# Side chain by side chain: a minibinder for an NlpC/P60 protein

The target is an NlpC/P60 domain-containing protein from Alphaproteobacteria: MTQLPSWVAGYVGIPFRDLGRDRAGCDCWGLVRLVIVEQAGVQLPSLATCYASEANPAGVREAVETERRSGAWRRVNVGEEGPFDVVEMSGAARVAGSGWVFGPLHVGVVVTSGWLLHVERGTAAVLARYWEDQAIRRRVLGFWRYRRLAADAA

The starting binder has 90 residues: GLNIDLDSFKNSIKAEVKKPDGTTYVLFVPRDPDNPDLLRVNVVPKKGGLDAKTKVYDTKDKDYKKEVDKLIKEAVKDDNYTVTVEEVVN

Backbone model:
């Protein structure tokens, strides 16, 4: 049986808030950052100045791709992901007057192998089983581990 | 069992589930105004160590409340539990 960490329940129900970075509300990166900062004890960039709104998919894609290329993260092979690894997820969004934006438009955090904690516009922070939930599984692009994670934080 | 009326809330609820030995869980049931007939139910152990359960229910199914009760029983592994609503999220 999969064992959830004791801290997970405290994040469930945090409402979505564009550019939110605390328990009053988070957007997708805000929740990932809040979890990793609080539970793993490392500093992560806010990125709130990098993608002016989570409703701007091109900005979100650019921020994800820029952070991925920064050298601060390493790719984790499927099946080797664990607590505090970031799940990069695909999306497609239509922007009025601009057509479609595709790419890495969403992120979440692994709380234990097989379990995603994430928040999307229109809902609140929830758990999902990323290999058993078909809507999530088809979106997974990869797993990334912050290089500065301390071993005792896991 | 399930001692709250899920139909009486139009918005999301967050509740505590407690079983007789004192073990507690978060019950989080977000409502989506764009899909008012659907409930996503999360049952999450407050101190870890037990499996969480998540499932989506159609409230037009006459048996959905019984299925939510079953999900909670499966998560807590006890037929006897109580629910105390902690927050109605609007």

The site combines the target's N-terminal region, including Leu4, Ala9 and Val12, with strand residues Trp115, Val126 and Leu127. The binder covers this largely hydrophobic surface with its strands and loops. All structures and outcomes here are computed, not measured in an experiment.

## 1. What does T54S do?

Binder Thr54, in strand 4, grazes target Leu127. With serine, predicted binding is greatly reduced, and no reliable complex emerges. Threonine's methyl group may support the strand, but so faint a contact explains little.

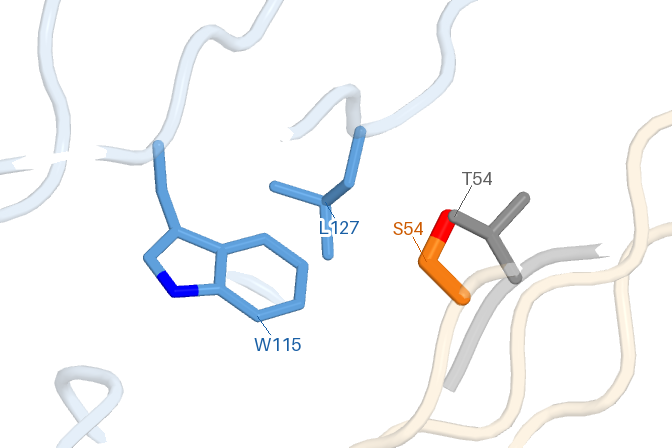
T54S near target Trp115 and Leu127, with the old side chain gray, the new one orange and target residues blue. Dashes in these pictures mark polar contacts in a single prediction; only those that persist from model to model count as bonds in the text.

## 2. How does G48T fare?

Binder Gly48 sits in a loop, brushing target Leu4, Pro5 and Ser6. The variant is predicted to bind far more weakly, and its placement is uncertain. Threonine's branching close to the backbone may suit this loop poorly.

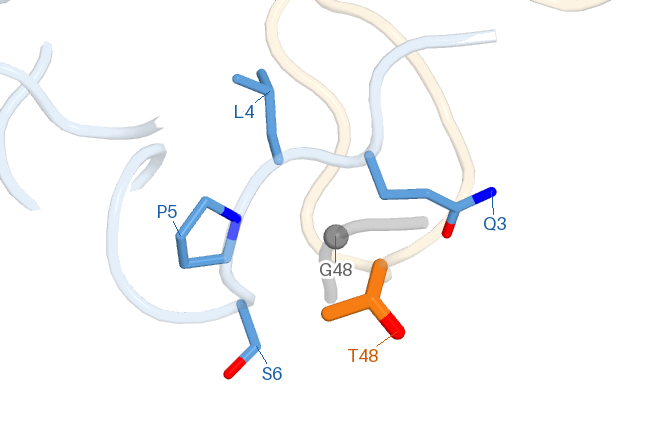
G48T overlaid on the earlier pose, beside target Gln3, Leu4, Pro5 and Ser6.

## 3. What happens with R40F?

In strand 3, binder Arg40 rests against target Val126. Phenylalanine lowers predicted affinity and leaves no dependable pose. A rigid ring may be a poor substitute for a flexible chain with a charged tip.

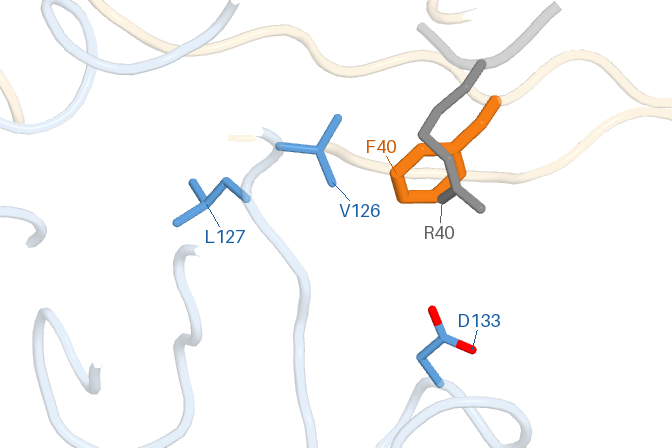
R40F with target Val126, Leu127 and Asp133.

## 4. Does K53A matter?

Binder Lys53, in strand 4, has no consistent target contact. Predicted binding is improved, making this the best design so far. Ala53 grazes target Trp115, and neighboring binder Thr54 now packs against target Trp115 and Arg129, although binder Asn42 loses its packing with target Val126. The smaller side chain may let the strand settle closer.

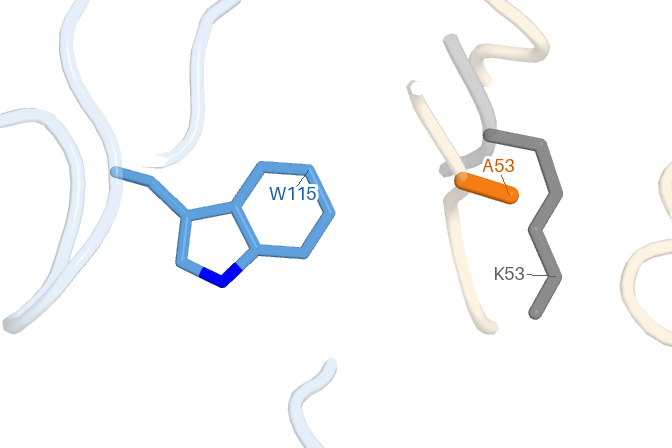
K53A beside target Trp115.

## 5. What follows from V44Q?

Binder Val44, in strand 3, nestles against target Val8, Ala9 and Leu127. Glutamine is expected to reduce affinity sharply. No convincing complex remains, probably because a longer, polar side chain fits this hydrophobic patch badly.

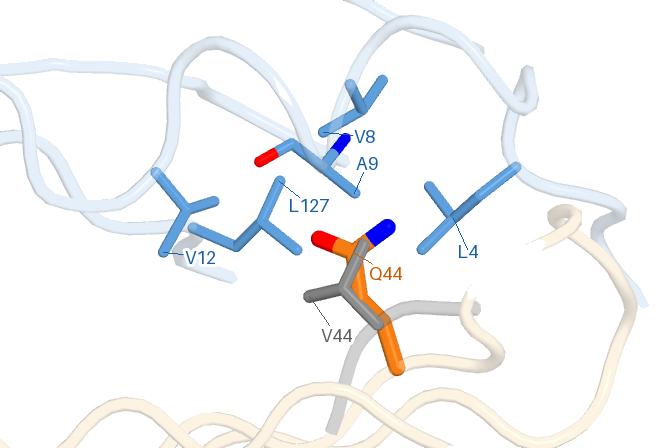
V44Q among target Leu4, Val8, Ala9, Val12 and Leu127.

## 6. How about G48D?

In the best design so far, binder Gly48 lightly touches target Leu4 and Ser6. The aspartate variant is predicted to bind more tightly, and G48D is kept alongside K53A. Asp48 hydrogen-bonds to both the backbone and side chain of target Ser6. Its carboxylate likely anchors the loop in a way threonine cannot.

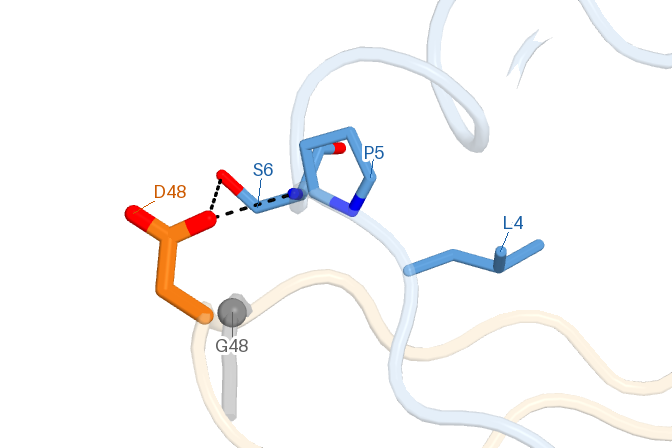
G48D with target Leu4, Pro5 and Ser6.

## 7. What does T54S do in this setting?

Binder Thr54 now lies against target Trp115, Ala128 and Arg129 and hydrogen-bonds to the Leu127 backbone. Predicted affinity is much lower with serine, and the pose becomes unreliable. Serine keeps the hydroxyl, so the missing methyl may matter in this particular sequence.

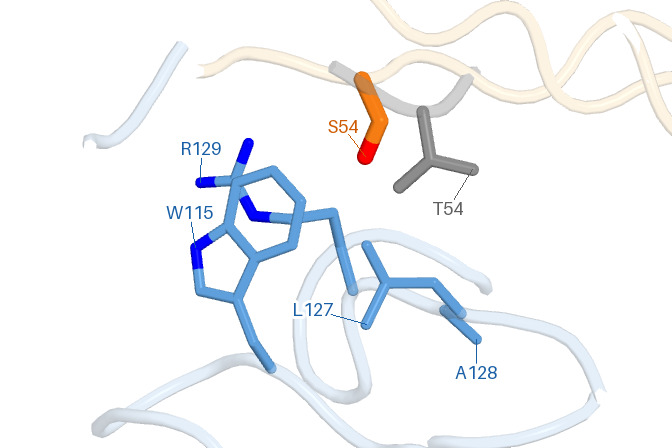
T54S overlaid on the earlier pose, with target Trp115, Leu127, Ala128 and Arg129.

## 8. What is the effect of G49S?

The backbone of binder loop residue Gly49 hydrogen-bonds to target Gln3. Serine greatly reduces predicted binding, leaving no trustworthy pose. The loop may need a backbone shape that glycine adopts most easily.

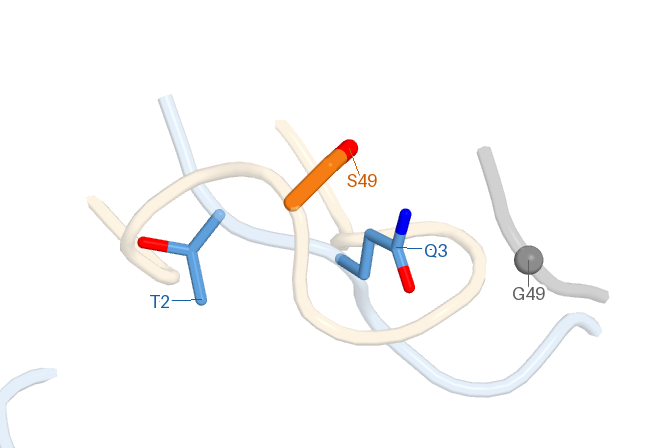
G49S overlaid on the earlier pose, near target Thr2 and Gln3.

## 9. How does N42F compare?

Binder Asn42, in strand 3, packs against target Leu127 and hydrogen-bonds to its backbone. This variant is predicted to bind far more weakly and cannot be placed reliably. Phenylalanine's side chain cannot make that bond, and its bulk may crowd the interface.

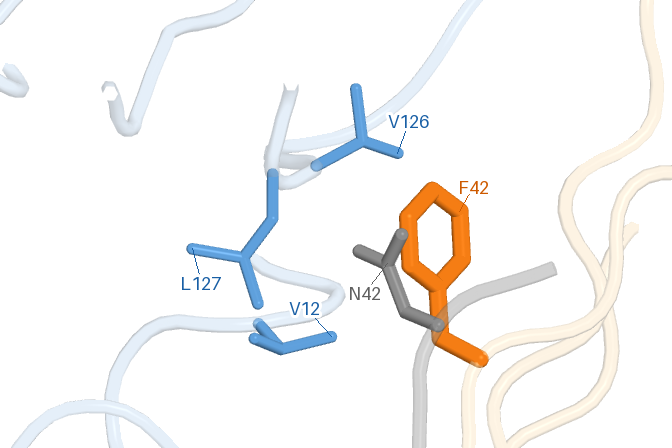
N42F with target Val12, Val126 and Leu127.

## 10. What does A52Y change?

Binder loop residue Ala52 sits against target Leu4 and Trp115 and shares a backbone hydrogen bond with target Thr2. Predicted affinity falls steeply. No clear pose emerges, perhaps because tyrosine overfills a space suited to a methyl group.

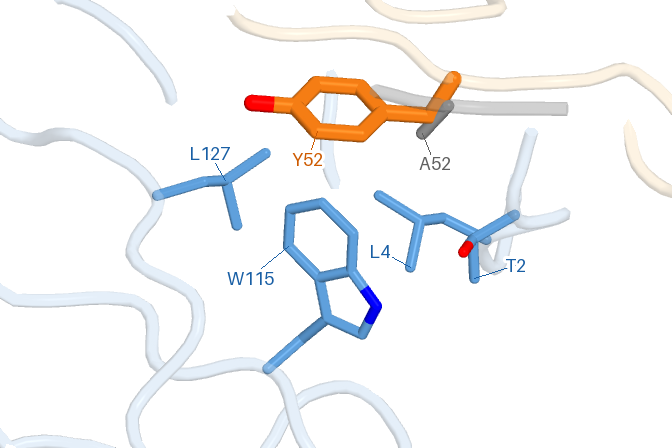
A52Y among target Thr2, Leu4, Trp115 and Leu127.

## 11. Does V89M make a difference?

Binder Val89, in strand 5, only skims target Pro15. Methionine is expected to reduce affinity greatly, and the complex becomes uncertain. The contacts do not explain this, though valine's preference for strands may contribute.

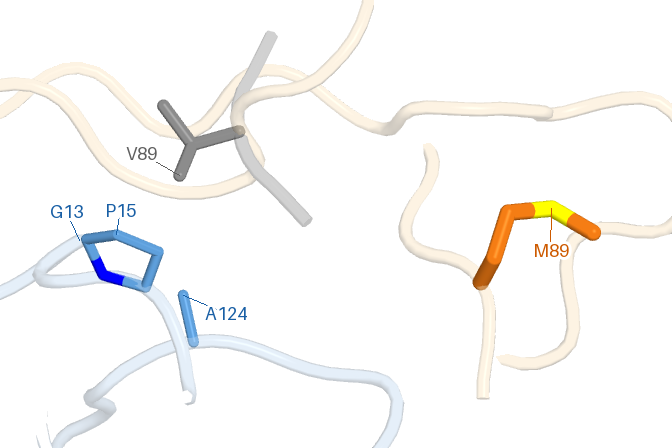
V89M overlaid on the earlier pose, near target Gly13, Pro15 and Ala124.

## 12. Where does D51A lead?

Binder Asp51, in a loop, lies against target Met1 and Thr2. Predicted binding is much weaker with alanine, with no settled pose. Aspartate may help shape the loop that receives the target's N-terminus.

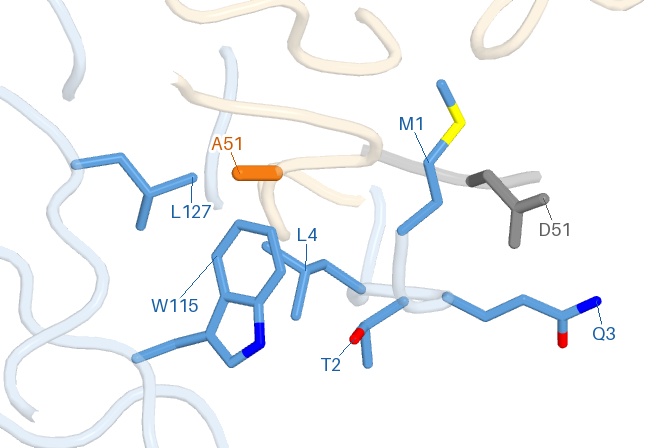
D51A overlaid on the earlier pose, with target Met1 through Leu4, Trp115 and Leu127.

## 13. What does N11K+T54S do?

Binder loop residue Asn11 has no lasting target contact, while binder Thr54 meets target Trp115, Leu127, Ala128 and Arg129. Predicted affinity is higher, and both replacements join the best design so far.

Ser54 keeps the hydrogen bond to the target's Leu127 backbone but loses threonine's packing. Lys11 finds no steady partner, and binder Leu71, in the helix, gains contact with target Met1. T54S alone fares badly on the same background in trial 7, so its effect appears to depend on Lys11. The contacts do not show why, and N11K is untested alone.

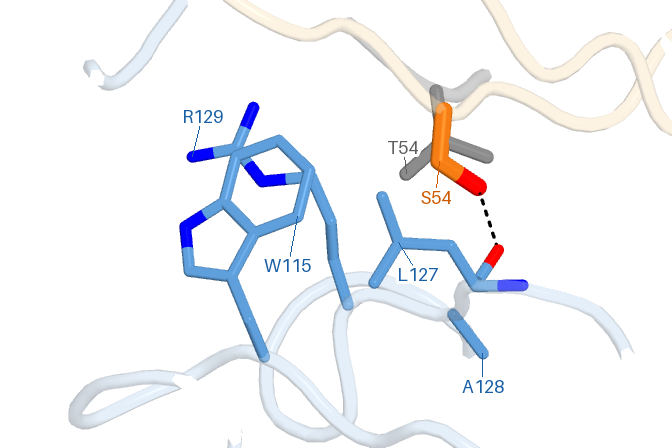
T54S with target Trp115, Leu127, Ala128 and Arg129.

## 14. How does K14R+F28Y fare?

Binder Lys14, in strand 1, hydrogen-bonds to the target's Val12 backbone. Binder Phe28, in strand 2, covers target Val12, Gly13, Ala124 and Val126. Together, the replacements greatly reduce predicted binding.

Arg14 keeps the bond, but Tyr28 loses target Ala124 and Val126, and binder Arg40 loses target Ala128. The added hydroxyl may displace the ring, though neither replacement can be blamed individually.

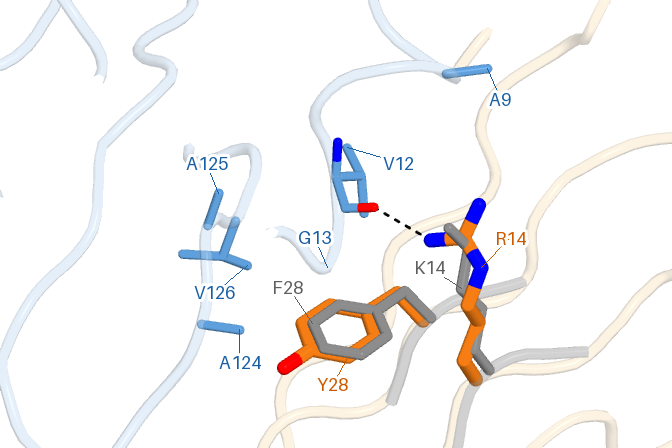
K14R+F28Y with target Ala9, Val12, Gly13 and Ala124 through Val126.

## 15. What comes of P45L?

Binder Pro45, in strand 3, makes glancing contact with target Leu4, Ser6 and Ala9. The leucine variant is predicted to bind much more weakly and lacks a reliable pose. Proline's rigidity may help position the following loop.

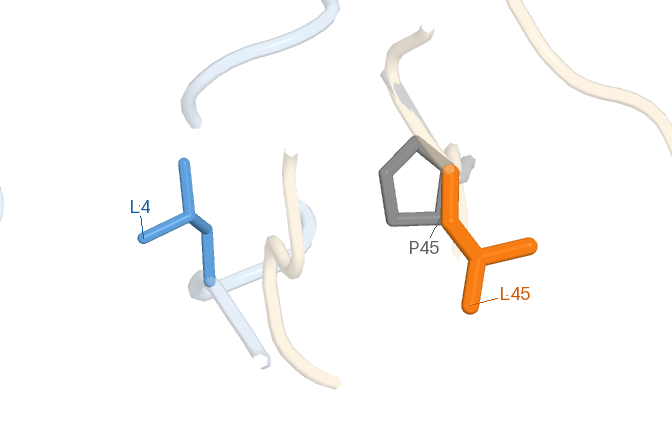
P45L overlaid on the earlier pose, beside target Leu4.

## 16. What happens with R40K+D51E?

Binder Arg40 now packs against target Val126 and Ala128 and forms a salt bridge with target Asp133. Binder Asp51 touches target Met1 and Thr2. Predicted affinity is far lower, although both charges are preserved.

Lys40 retains only the salt bridge, and Glu51 only the Met1 contact. The binder shifts, its Lys14 losing the bond to target Val12 and its Phe28 leaving target Val12 and Gly13. Shape seems to matter beyond charge, though either replacement could be responsible.

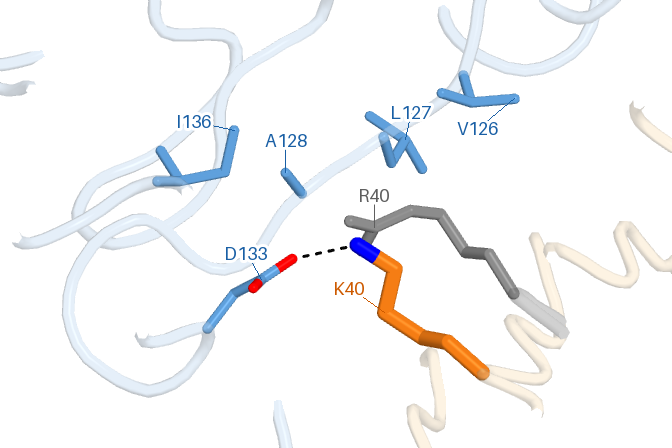
R40K with target Val126, Leu127, Ala128, Asp133 and Ile136.

## 17. What does N42F do in this setting?

With Lys11 and Ser54 in the binder, its Asn42 still touches target Leu127 and bonds to that backbone. Predicted binding is again greatly reduced, with no dependable complex. The repeat suggests a need for a compact hydrogen-bonding side chain here.

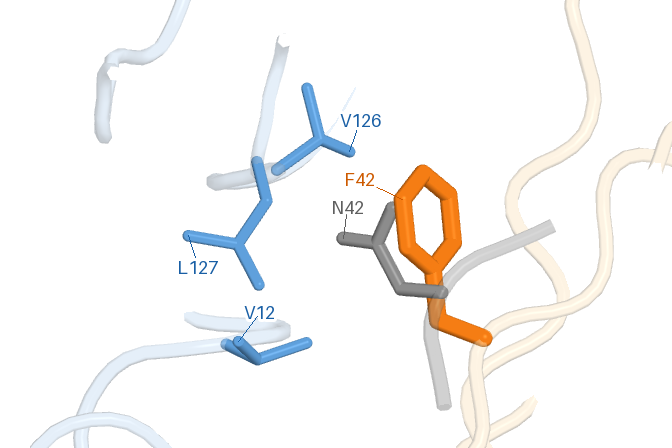
N42F beside target Val12, Val126 and Leu127.

## What this target wants

The best design overall carries N11K+G48D+K53A+T54S and is predicted to bind far more tightly than the start: GLNIDLDSFKKSIKAEVKKPDGTTYVLFVPRDPDNPDLLRVNVVPKKDGLDAASKVYDTKDKDYKKEVDKLIKEAVKDDNYTVTVEEVVN

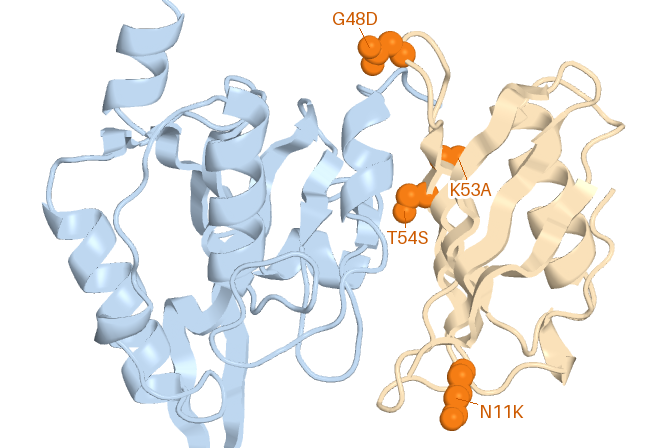
The final complex, with the target pale blue, the binder pale orange and side chains that differ from the start as orange spheres.

The predictions favor a hydrophobic center, with binder Phe28 spanning target Val12, Gly13, Ala124 and Val126, and binder Val44 against target Val8 and Ala9. Polar anchors surround it. Binder Asn42 and Ser54 bond to the target's Leu127 backbone, binder Lys14 to its Val12 backbone, and binder Asp48 to its Ser6. Binder Arg40 combines packing with a salt bridge to target Asp133.

Along the target's N-terminus, the predictions favor compact binder residues: Gly49, Asp51, Ala52 and Ala53. They also favor keeping binder Pro45 and Val89 despite their light contacts, and prefer Ser54 only in company with Lys11. They argue against aromatic replacements at binder positions 40, 42 and 52, glutamine at 44 and threonine at 48. Even conservative pairs of replacements can sharply lower predicted affinity, so similar chemistry is no guarantee of a similar fit.